# Substitutions in an antibody Fv modelled against RsfS

A tryptophan on a β-strand, near a helical stretch rich in aromatic residues, marks the site considered here on the ribosomal silencing factor RsfS from Bacteroidales. The binder is an antibody Fv. All structures and binding effects described here are computational predictions, with no experimental measurement behind them.

Target sequence, which may represent a single domain: MVVKKIENKLSQIMVEIAIKGMQDKKAKDITTIDLRNVEGSLFDYYVICTGNSPSHVDTISEAVDLEIKKSTGINPKKVEGLQNCQWVLLDYFDVIVHVMLEETRDFYKIEQMWKDAPQKHLENIE

Starting Fv: VH: DVQLQESGPSLVKPSQTLSLTCSVTGDSITFGFWSWIRKFPGNRLEYMGYVEIGGLTGYNPSLKSRISITRDTSKNQYYLDLNSVTTEDTATYYCANLKKDYWGQGTLVTVSA VL: DIVLTQSPATLSVTPGNSVSLSCRASQSISSDLHWYQQKSHESPRLLIKAASTRVSGIPSRFSGSGSGTDFTLSINSVETEDFGMYFCQQGYPFPLTFGGGTKLEIK

The two are predicted to dock like this:
């Protein structure tokens, strides 16, 4: 319980840092999903964004990784999807980052699985 | 062309663990929702659960304490472990990706003493 | 869990006639309803996704309609290859569930 509370504060900070990395590289449709009150959830947040090409997805993913590393010293537990960059996952324990091509995101609709959890849809910077 | 093929024992004794493998060719299991679905005698279908990117899983609550779905992306395989089986677990087991309409042939597993 | 109730359980039809299969959800699922066909000794095949969108390669005699709780699969001018089981499947919320099926058989 106390450990969960401490990780919640770090996870909120990591969400903001991930968003900064996404925005710096002009990711689109940035969406956060708050899973903290979902019973049985192992994660505090999903952070999802869209890149317009595989190279843009790669660039956004790198920016998120570097920004979190710079600000917190934390490396992801796991990174997947870099081989083709249609869908890249960065696993930061309590915070899961998804960087996806638009067509991949529209096809899978992963945020629809959690549409009953609080979601925040950020305005695109451009 | 994409193929999903289930493999594993066709007969399992009660209280044992049922273990199945889905071998996938023609597409990567790295992302998407890679599922196990079973069909009971009498044609009732049950969605058991999935594994997705990062090894993240979702399980039917009816099976939560007994089910584990894992994967090995280097072999392009994903797996089902169902613990403590009873005769009520007798079914044809399918691996599937519902979004892409990929289905294996199905494998009949009988749970019998 | 969402209960999907399919009716009728068995539908006998002469080839050339048209039929409608019903699927009713225990609560609103918007348009997250999909239709599958399964013939003897085959794996299921997706016919209709999102209530009304025919999958590429599926004959135009198949159509789907409905939203909320009441959904219908229609087959205009049934052909002999259409006989088999038909299942509806809801895509949200989790866990995903299937209906009990409708057997379409020759009269």
């Amino acid at each position: 319980m106390v450990v969960k509370k401490i990780e919640n504060k770090l996870s909120q900070i990591m969400v903001e840092i991930a968003i900064k990395g996404m925005q710096d590289k002009k990711a689109k449709d940035i969406t956060t999903i708050d899973l903290r009150n979902v019973e049985g959830s192992l994660f505090d947040y999903y952070v999802i964004c869209t890149g317009n090409s595989p190279s843009h997805v790669d660039t956004i993913s790198e920016a998120v990784d570097l920004e979190i590393k710079k600000s917190t010293g934390i490396n992801p537990k796991k990174v997947e999807g870099l081989q083709n960059c249609q869908w890249v996952l960065l696993d930061y324990f309590d915070v899961i980052v998804h960087v996806m091509l638009e067509e991949t995101r529209d096809f899978y609709k992963i945020e629809q699985m959690w549409k009953d959890a609080p979601q925040k849809h950020l305005e695109n910077i451009e | 062309d994409v193929q999903l093929q289930e493999s594993g024992p066709s007969l399992v004794k009660p209280s044992q663990t049922l273990s199945l493998t889905c071998s996938v060719t023609g597409d990567s299991i790295t992302f998407g929702f890679w599922s196990w679905i079973r069909k009971f005698p009498g044609n009732r279908l049950e969605y058991m659960g999935y594994v997705e990117i990062g090894g993240l899983t979702g399980y039917n609550p009816s099976l939560k304490s007994r089910i584990s779905i894992t994967r090995d992306t280097s072999k392009n395989q994903y797996y089902l472990d169902l613990n403590s089986v009873t005769t009520e677990d007798t079914a044809t087991y399918y691996c599937a990706n519902l979004k892409k309409d990929y289905w294996g042939q199905g494998t009949l597993v009988t749970v019998s003493a | 869990d969402i209960v999907l109730t399919q009716s009728p359980a068995t539908l006998s039809v002469t080839p050339g006639n048209s039929v409608s299969l019903s699927c009713r959800a225990s609560q609103s699922i918007s348009s997250d309803l999909h239709w599958y066909q399964q013939k003897s000794h085959e794996s299921p095949r997706l016919l209709i996704k999102a209530a009304s969108t025919r999958v590429s390669g599926i004959p135009s005699r198949f159509s789907g309609s409905g939203s909320g709780t009441d959904f219908t699969l229609s087959i205009n001018s049934v052909e002999t290859e259409d006989f088999g089981m038909y299942f509806c499947q809801q895509g949200y919320p989790f866990p995903l569930t299937f209906g009990g099926g409708t057997k379409l058989e020759i009269k």

Numbering runs sequentially along each chain and follows no antibody convention. Fv residues are marked heavy-chain or light-chain, and all others belong to the target. Each mutant is built on and compared with the template, the best design up to that point.

In the starting model, the heavy chain covers strand residues E80, W87 and L89, loop residue F43, and helical residues F107, Y108, I110 and M113. The light chain meets Q112, M113 and the following loop at K115 and D116.

1. Per the model, heavy-chain T30F probably impairs recognition of the target severely. The threonine in CDR-H1 only grazes E80, and with phenylalanine the Fv has no reliable placement, so no new contacts can be described. A large nonpolar ring may be a poor neighbor for the E80 carboxylate, which forms a salt bridge with heavy-chain R71. The template is unchanged.

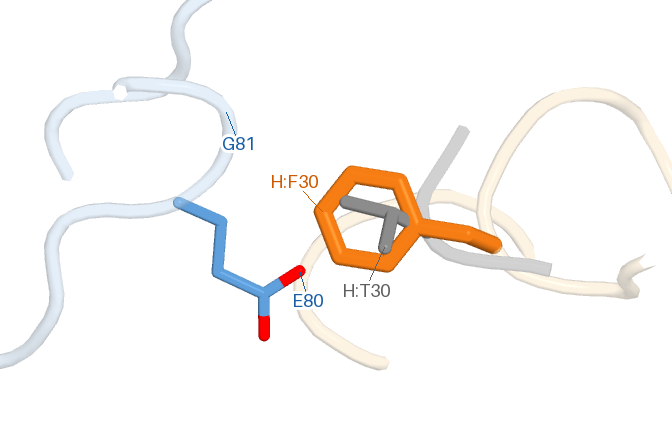
Heavy-chain T30F near target E80 and G81, with the old side chain in gray, the new one in orange and target residues in blue. The close-ups each come from a single predicted structure, whose polar contacts are dashed; some don't hold up in repeat predictions, and the text doesn't count them.

2. Heavy-chain T30H is predicted to be strongly unfavorable. The faint contact with E80 again gives way to an uncertain binding mode. Histidine is polar and could in principle hydrogen-bond to a carboxylate, so its resemblance to the phenylalanine result points to ring size or the loss of threonine more than to hydrophobicity. Heavy-chain T30 stays.

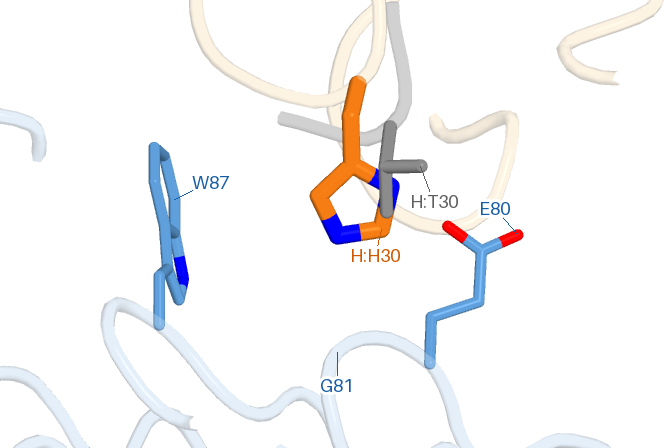
Heavy-chain T30H with target E80, G81 and W87.

3. Heavy-chain I53V, compared with the template, is predicted to reduce affinity greatly. The isoleucine in CDR-H2 rests against E80, W87 and L89 on the strands, whereas the valine mutant cannot be placed with confidence. Valine keeps the β-branch but is one carbon shorter, which suggests that this patch needs the full reach of isoleucine. The substitution is not retained.

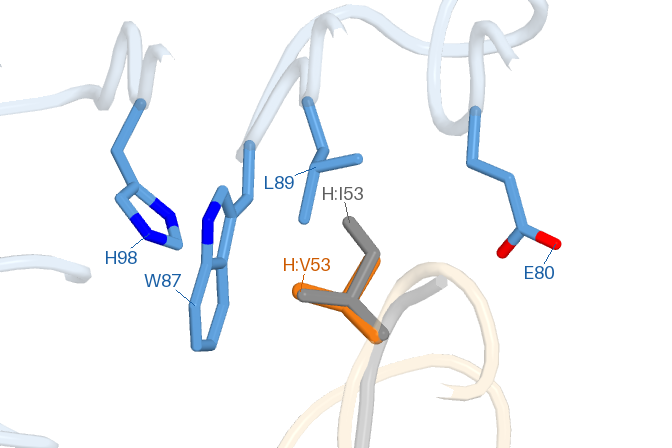
Heavy-chain I53V with target E80, W87, L89 and H98.

4. Per the model, heavy-chain K99H probably enhances recognition of the target. The lysine in CDR-H3 lies against F107 and Y108 and hydrogen-bonds to the F107 backbone. Histidine keeps both aromatic neighbors and bonds to the Y108 backbone instead. A compact, largely neutral ring plausibly suits this aromatic surface better than a flexible cation.

Elsewhere, heavy-chain F33 gains W87 and heavy-chain L56 gains I96, while heavy-chain F31 leaves Q86 and Y108 and light-chain Y92 leaves M113. The benefit may therefore include a small resettling of the interface. This mutant becomes the template.

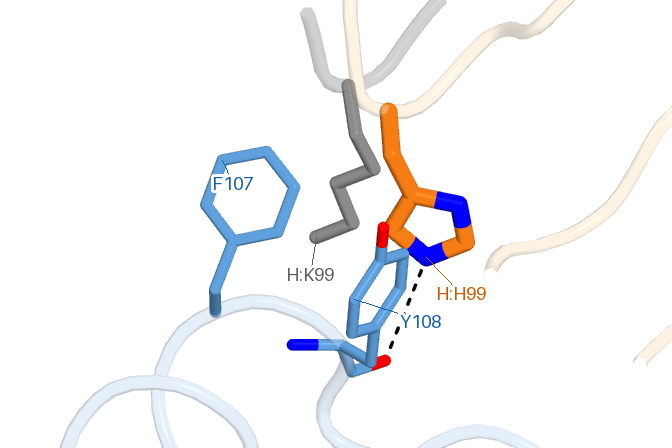
Heavy-chain K99H with target F107 and Y108.

5. For heavy-chain G54N with heavy-chain L56I, the predicted effect is strongly unfavorable. In the template, the backbone of heavy-chain G54 hydrogen-bonds to K78 and E80, and heavy-chain L56 touches F43, L89 and I96. The mutant has no dependable pose. A side chain in place of glycine could obstruct the close approach of the CDR-H2 backbone, but this mutant alone cannot separate the two substitutions. Neither is kept.

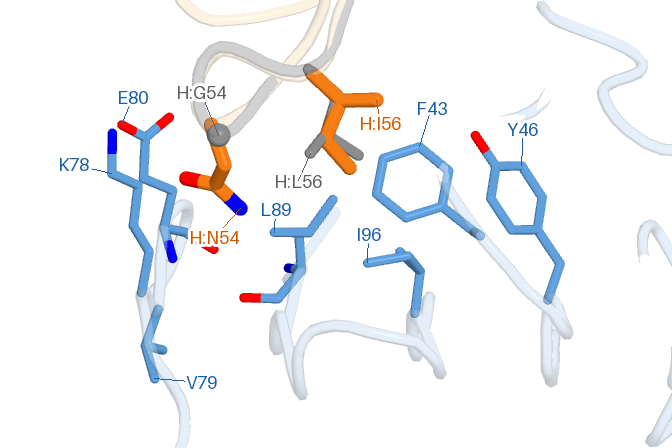
Heavy-chain G54N and L56I, overlaid on the template's pose, with target F43, Y46, K78, V79, E80, L89 and I96.

6. Light-chain Y92D, compared with the template, is predicted to roughly preserve affinity. The tyrosine in CDR-L3 contacts Q112, K115 and D116 and hydrogen-bonds to the side chain and backbone of D116. Aspartate stays against Q112 and K115 and forms a salt bridge with the latter, while light-chain P93 picks up D116. The new ion pair may simply offset the lost hydrogen bonds, and the ring appears dispensable. The template keeps its tyrosine.

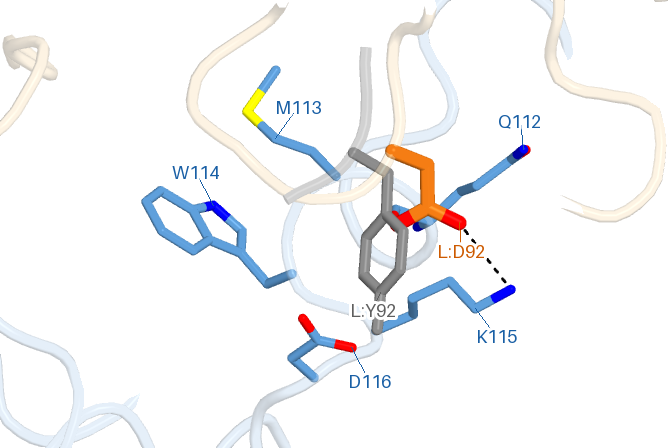
Light-chain Y92D with target Q112, M113, W114, K115 and D116.

7. Per the model, heavy-chain G32R probably impairs recognition of the target severely. This CDR-H1 glycine only skims W87 and Y108, and the arginine mutant settles into no trustworthy orientation. A long, charged side chain may find no room near these rings, or may alter the shape of the loop. The glycine is retained.

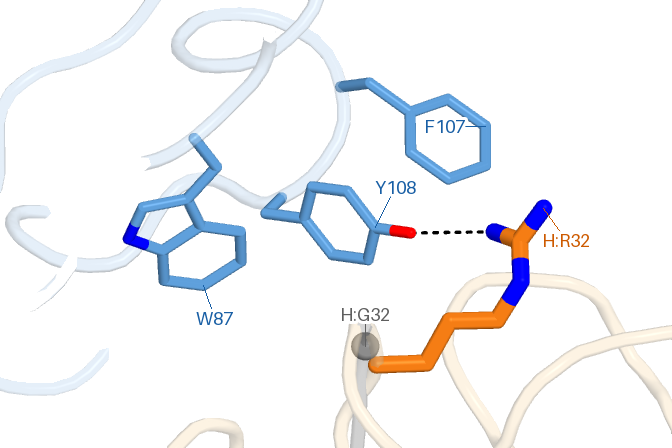
Heavy-chain G32R with target W87, F107 and Y108.

8. Heavy-chain F31D together with heavy-chain T57A is predicted to be favorable. The phenylalanine in CDR-H1 touches G81, N84 and W87, while aspartate touches only W87. Position 57 in CDR-H2 has no persistent target contact as either threonine or alanine.

New contacts arise further away: heavy-chain P61 meets E39, light-chain P93 meets D116, and light-chain F94 forms a backbone-to-backbone hydrogen bond with M113. The local contacts do not explain the gain, and neither substitution can be credited separately. Both enter the template.

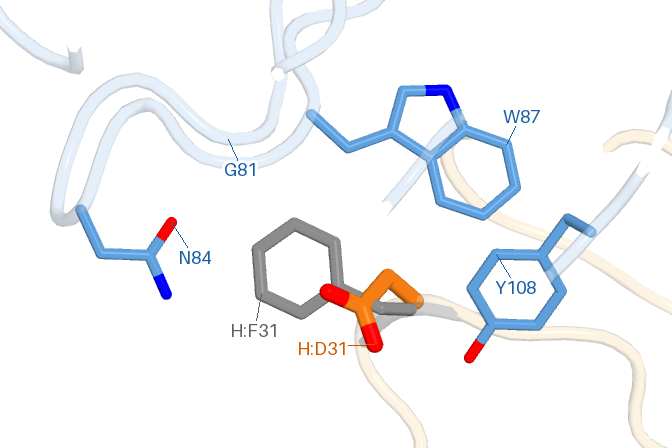
Heavy-chain F31D with target G81, N84, W87 and Y108.

9. Heavy-chain L56I, compared with the template, is predicted to enhance affinity. Leucine contacts F43, L89 and I96, and isoleucine keeps F43 and I96 while releasing L89. The gain comes without added contacts, so it may reflect a better fit of the β-branched side chain or a steadier CDR-H2. It also makes heavy-chain G54N the likelier cause of the loss in mutant 5, although the template has changed since then. The isoleucine is carried forward.

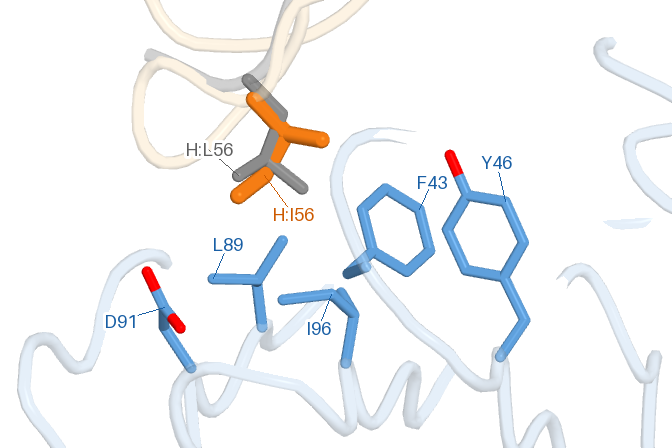
Heavy-chain L56I with target F43, Y46, L89, D91 and I96.

10. Per the model, heavy-chain Y50K combined with light-chain P93V probably impairs recognition of the target severely. Each new residue keeps its predecessor's partner, M113 for the lysine and D116 for the valine. Light-chain L96 gains M113, but light-chain Y92, which touches M113 again in this template, loses it. Heavy-chain D31 also loses W87, and heavy-chain F33 loses Y108.

A charge beside the nonpolar methionine, a CDR-L3 loosened by the removal of proline, or both could account for the result. The template stands.

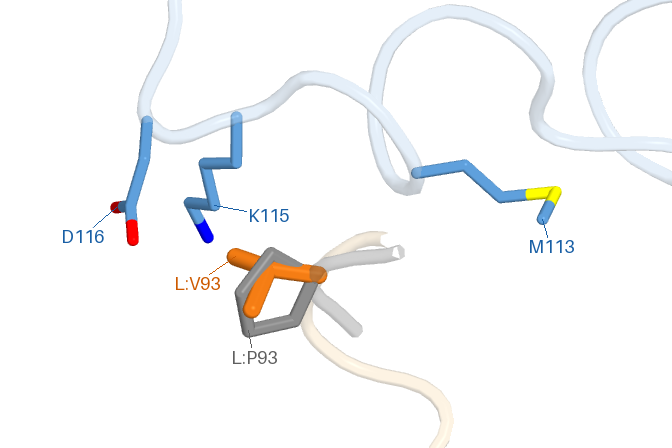
Light-chain P93V with target M113, K115 and D116.

11. Light-chain Y92S is predicted to be favorable. Tyrosine here lies against Q112, M113 and K115, and serine keeps only Q112 and K115. In addition, light-chain D32 gains a hydrogen bond to Q112 and light-chain P93 reaches K115. A small hydroxyl side chain may let its neighbors approach this polar end of the helix. Aspartate gave no gain on an earlier template, so removing the ring may not be sufficient in itself. The serine mutant becomes the template.

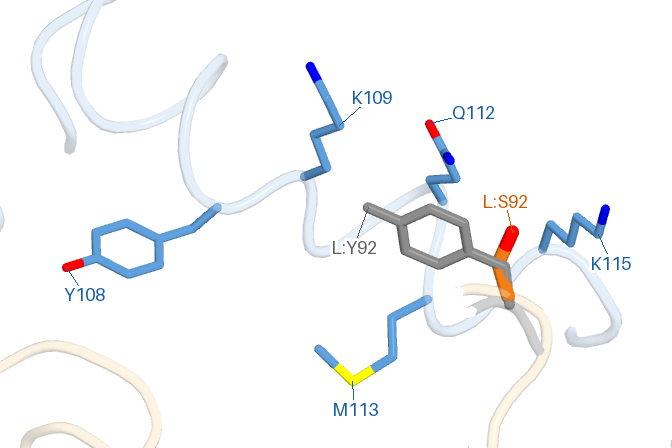
Light-chain Y92S with target Y108, K109, Q112, M113 and K115.

12. Light-chain P93L, compared with the template, is predicted to reduce affinity. Proline contacts K115 and D116, and leucine only D116. Hydrogen bonds appear from the heavy-chain G54 backbone to K78 and from light-chain S92 to K115. However, heavy-chain Y50 loses M113, heavy-chain H99 loses its bond to the Y108 backbone, and light-chain S92 loses Q112. Proline probably holds CDR-L3 in a shape that seats both chains on the helix, a reading consistent with mutant 10. It remains in place.

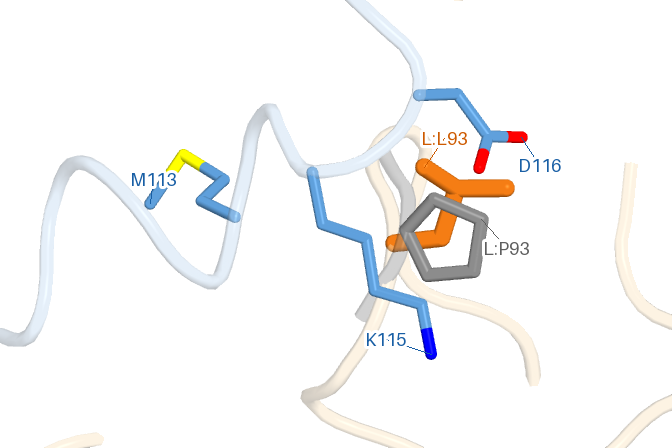
Light-chain P93L with target M113, K115 and D116.

13. Per the model, heavy-chain G54H probably impairs recognition of the target severely. The glycine backbone hydrogen-bonds to E80 in the template, and with histidine the complex is no longer well defined. Together with the asparagine in mutant 5, this suggests that CDR-H2 lies too close to the strand for such side chains, or needs a backbone geometry that favors glycine. The template is unchanged.

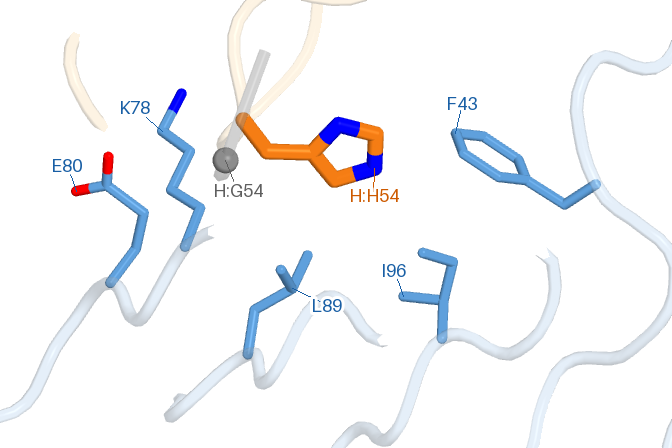
Heavy-chain G54H with target F43, K78, E80, L89 and I96.

14. For heavy-chain I53Y, the predicted effect is strongly unfavorable. Tyrosine keeps the isoleucine's contacts with E80, W87 and L89, adds V88, and hydrogen-bonds to the backbones of G81 and W87. Meanwhile, heavy-chain F33 loses W87. The larger ring may wedge against the strands at its neighbor's expense, though the contacts explain little of so large a loss. Isoleucine stays.

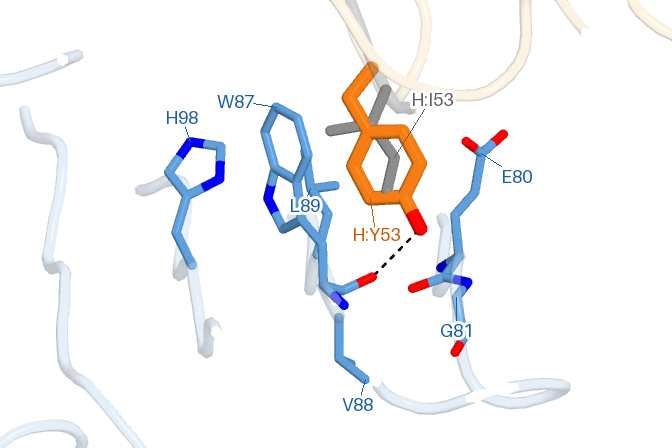
Heavy-chain I53Y with target E80, G81, W87, V88, L89 and H98.

15. Heavy-chain I53V with light-chain I29L, compared with the template, is predicted to reduce affinity. Unlike mutant 3, this one yields a usable pose, in which valine retains W87 and L89 but no longer reaches E80. In CDR-L1, light-chain I29 brushes K115, whereas leucine makes no lasting contact. The shorter heavy-chain residue is a plausible cause given mutant 3, but a light-chain contribution cannot be excluded. Neither substitution is adopted.

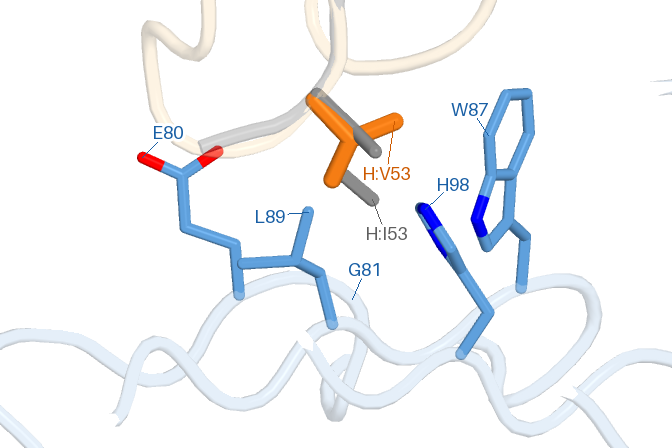
Heavy-chain I53V with target E80, G81, W87, L89 and H98.

16. Per the model, heavy-chain H99K with light-chain S92Y, which restores both starting residues, probably impairs recognition of the target severely. Lysine remains against F107 and Y108 but moves the hydrogen bond from the Y108 backbone back to that of F107. Tyrosine keeps Q112, exchanges K115 for M113 and bonds to the Y108 backbone, while light-chain D32 loses its bond to Q112. The result agrees with the separate gains in mutants 4 and 11, without showing which reversal costs more. The template is retained.

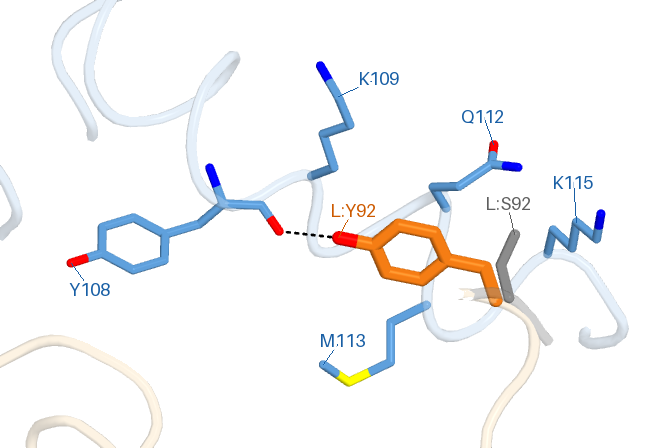
Light-chain S92Y with target Y108, K109, Q112, M113 and K115.

The best design overall is mutant 11, which carries heavy-chain F31D, L56I, T57A and K99H and light-chain Y92S. It is predicted to bind far better than the starting Fv, and its interface is modelled with confidence.

Final Fv: VH: DVQLQESGPSLVKPSQTLSLTCSVTGDSITDGFWSWIRKFPGNRLEYMGYVEIGGIAGYNPSLKSRISITRDTSKNQYYLDLNSVTTEDTATYYCANLHKDYWGQGTLVTVSA VL: DIVLTQSPATLSVTPGNSVSLSCRASQSISSDLHWYQQKSHESPRLLIKAASTRVSGIPSRFSGSGSGTDFTLSINSVETEDFGMYFCQQGSPFPLTFGGGTKLEIK

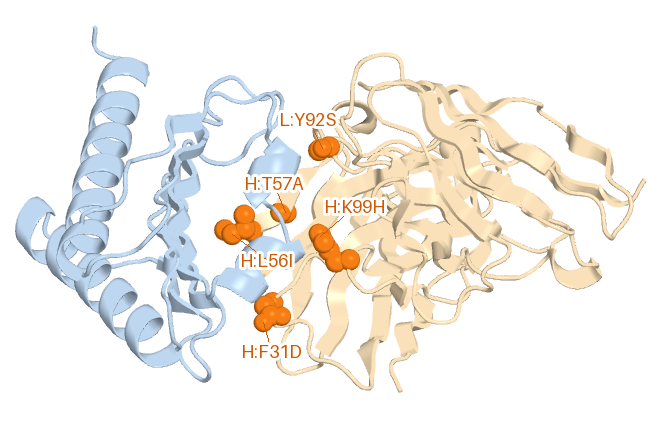
The whole final complex, with the target in pale blue, the Fv in pale orange and side chains that differ from the start as orange spheres.

On the strands and the adjoining loop, the predictions favor medium-sized, β-branched hydrophobic residues: isoleucine at heavy-chain 53 against E80, W87 and L89, and at heavy-chain 56 against F43 and I96. Glycine is favored at heavy-chain 54, where the backbone bonds to E80. Heavy-chain R71 pairs with E80 despite the nearby like charge of K78, and heavy-chain E52 hydrogen-bonds to Y46, though neither position was varied.

On the helix, the favored design presents rings. Heavy-chain H99 lies against F107 and Y108 and bonds to the Y108 backbone, and heavy-chain F33 spans W87, Y108, I110 and M113. Heavy-chain Y50 and light-chain F94 also cover M113. Of these, only the histidine is supported by an isolated substitution. At the polar edge formed by Q112, K115 and D116, the predictions favor a small serine at light-chain 92 followed by proline at 93, with light-chain D32 bonding to Q112.

The predictions disfavor rings at heavy-chain 30, sizable side chains in place of heavy-chain G32 or G54, valine or tyrosine at heavy-chain 53, and replacement of light-chain P93. Extra contacts alone are a poor guide at this site, where side chains that fit without displacing their neighbors appear to fare best.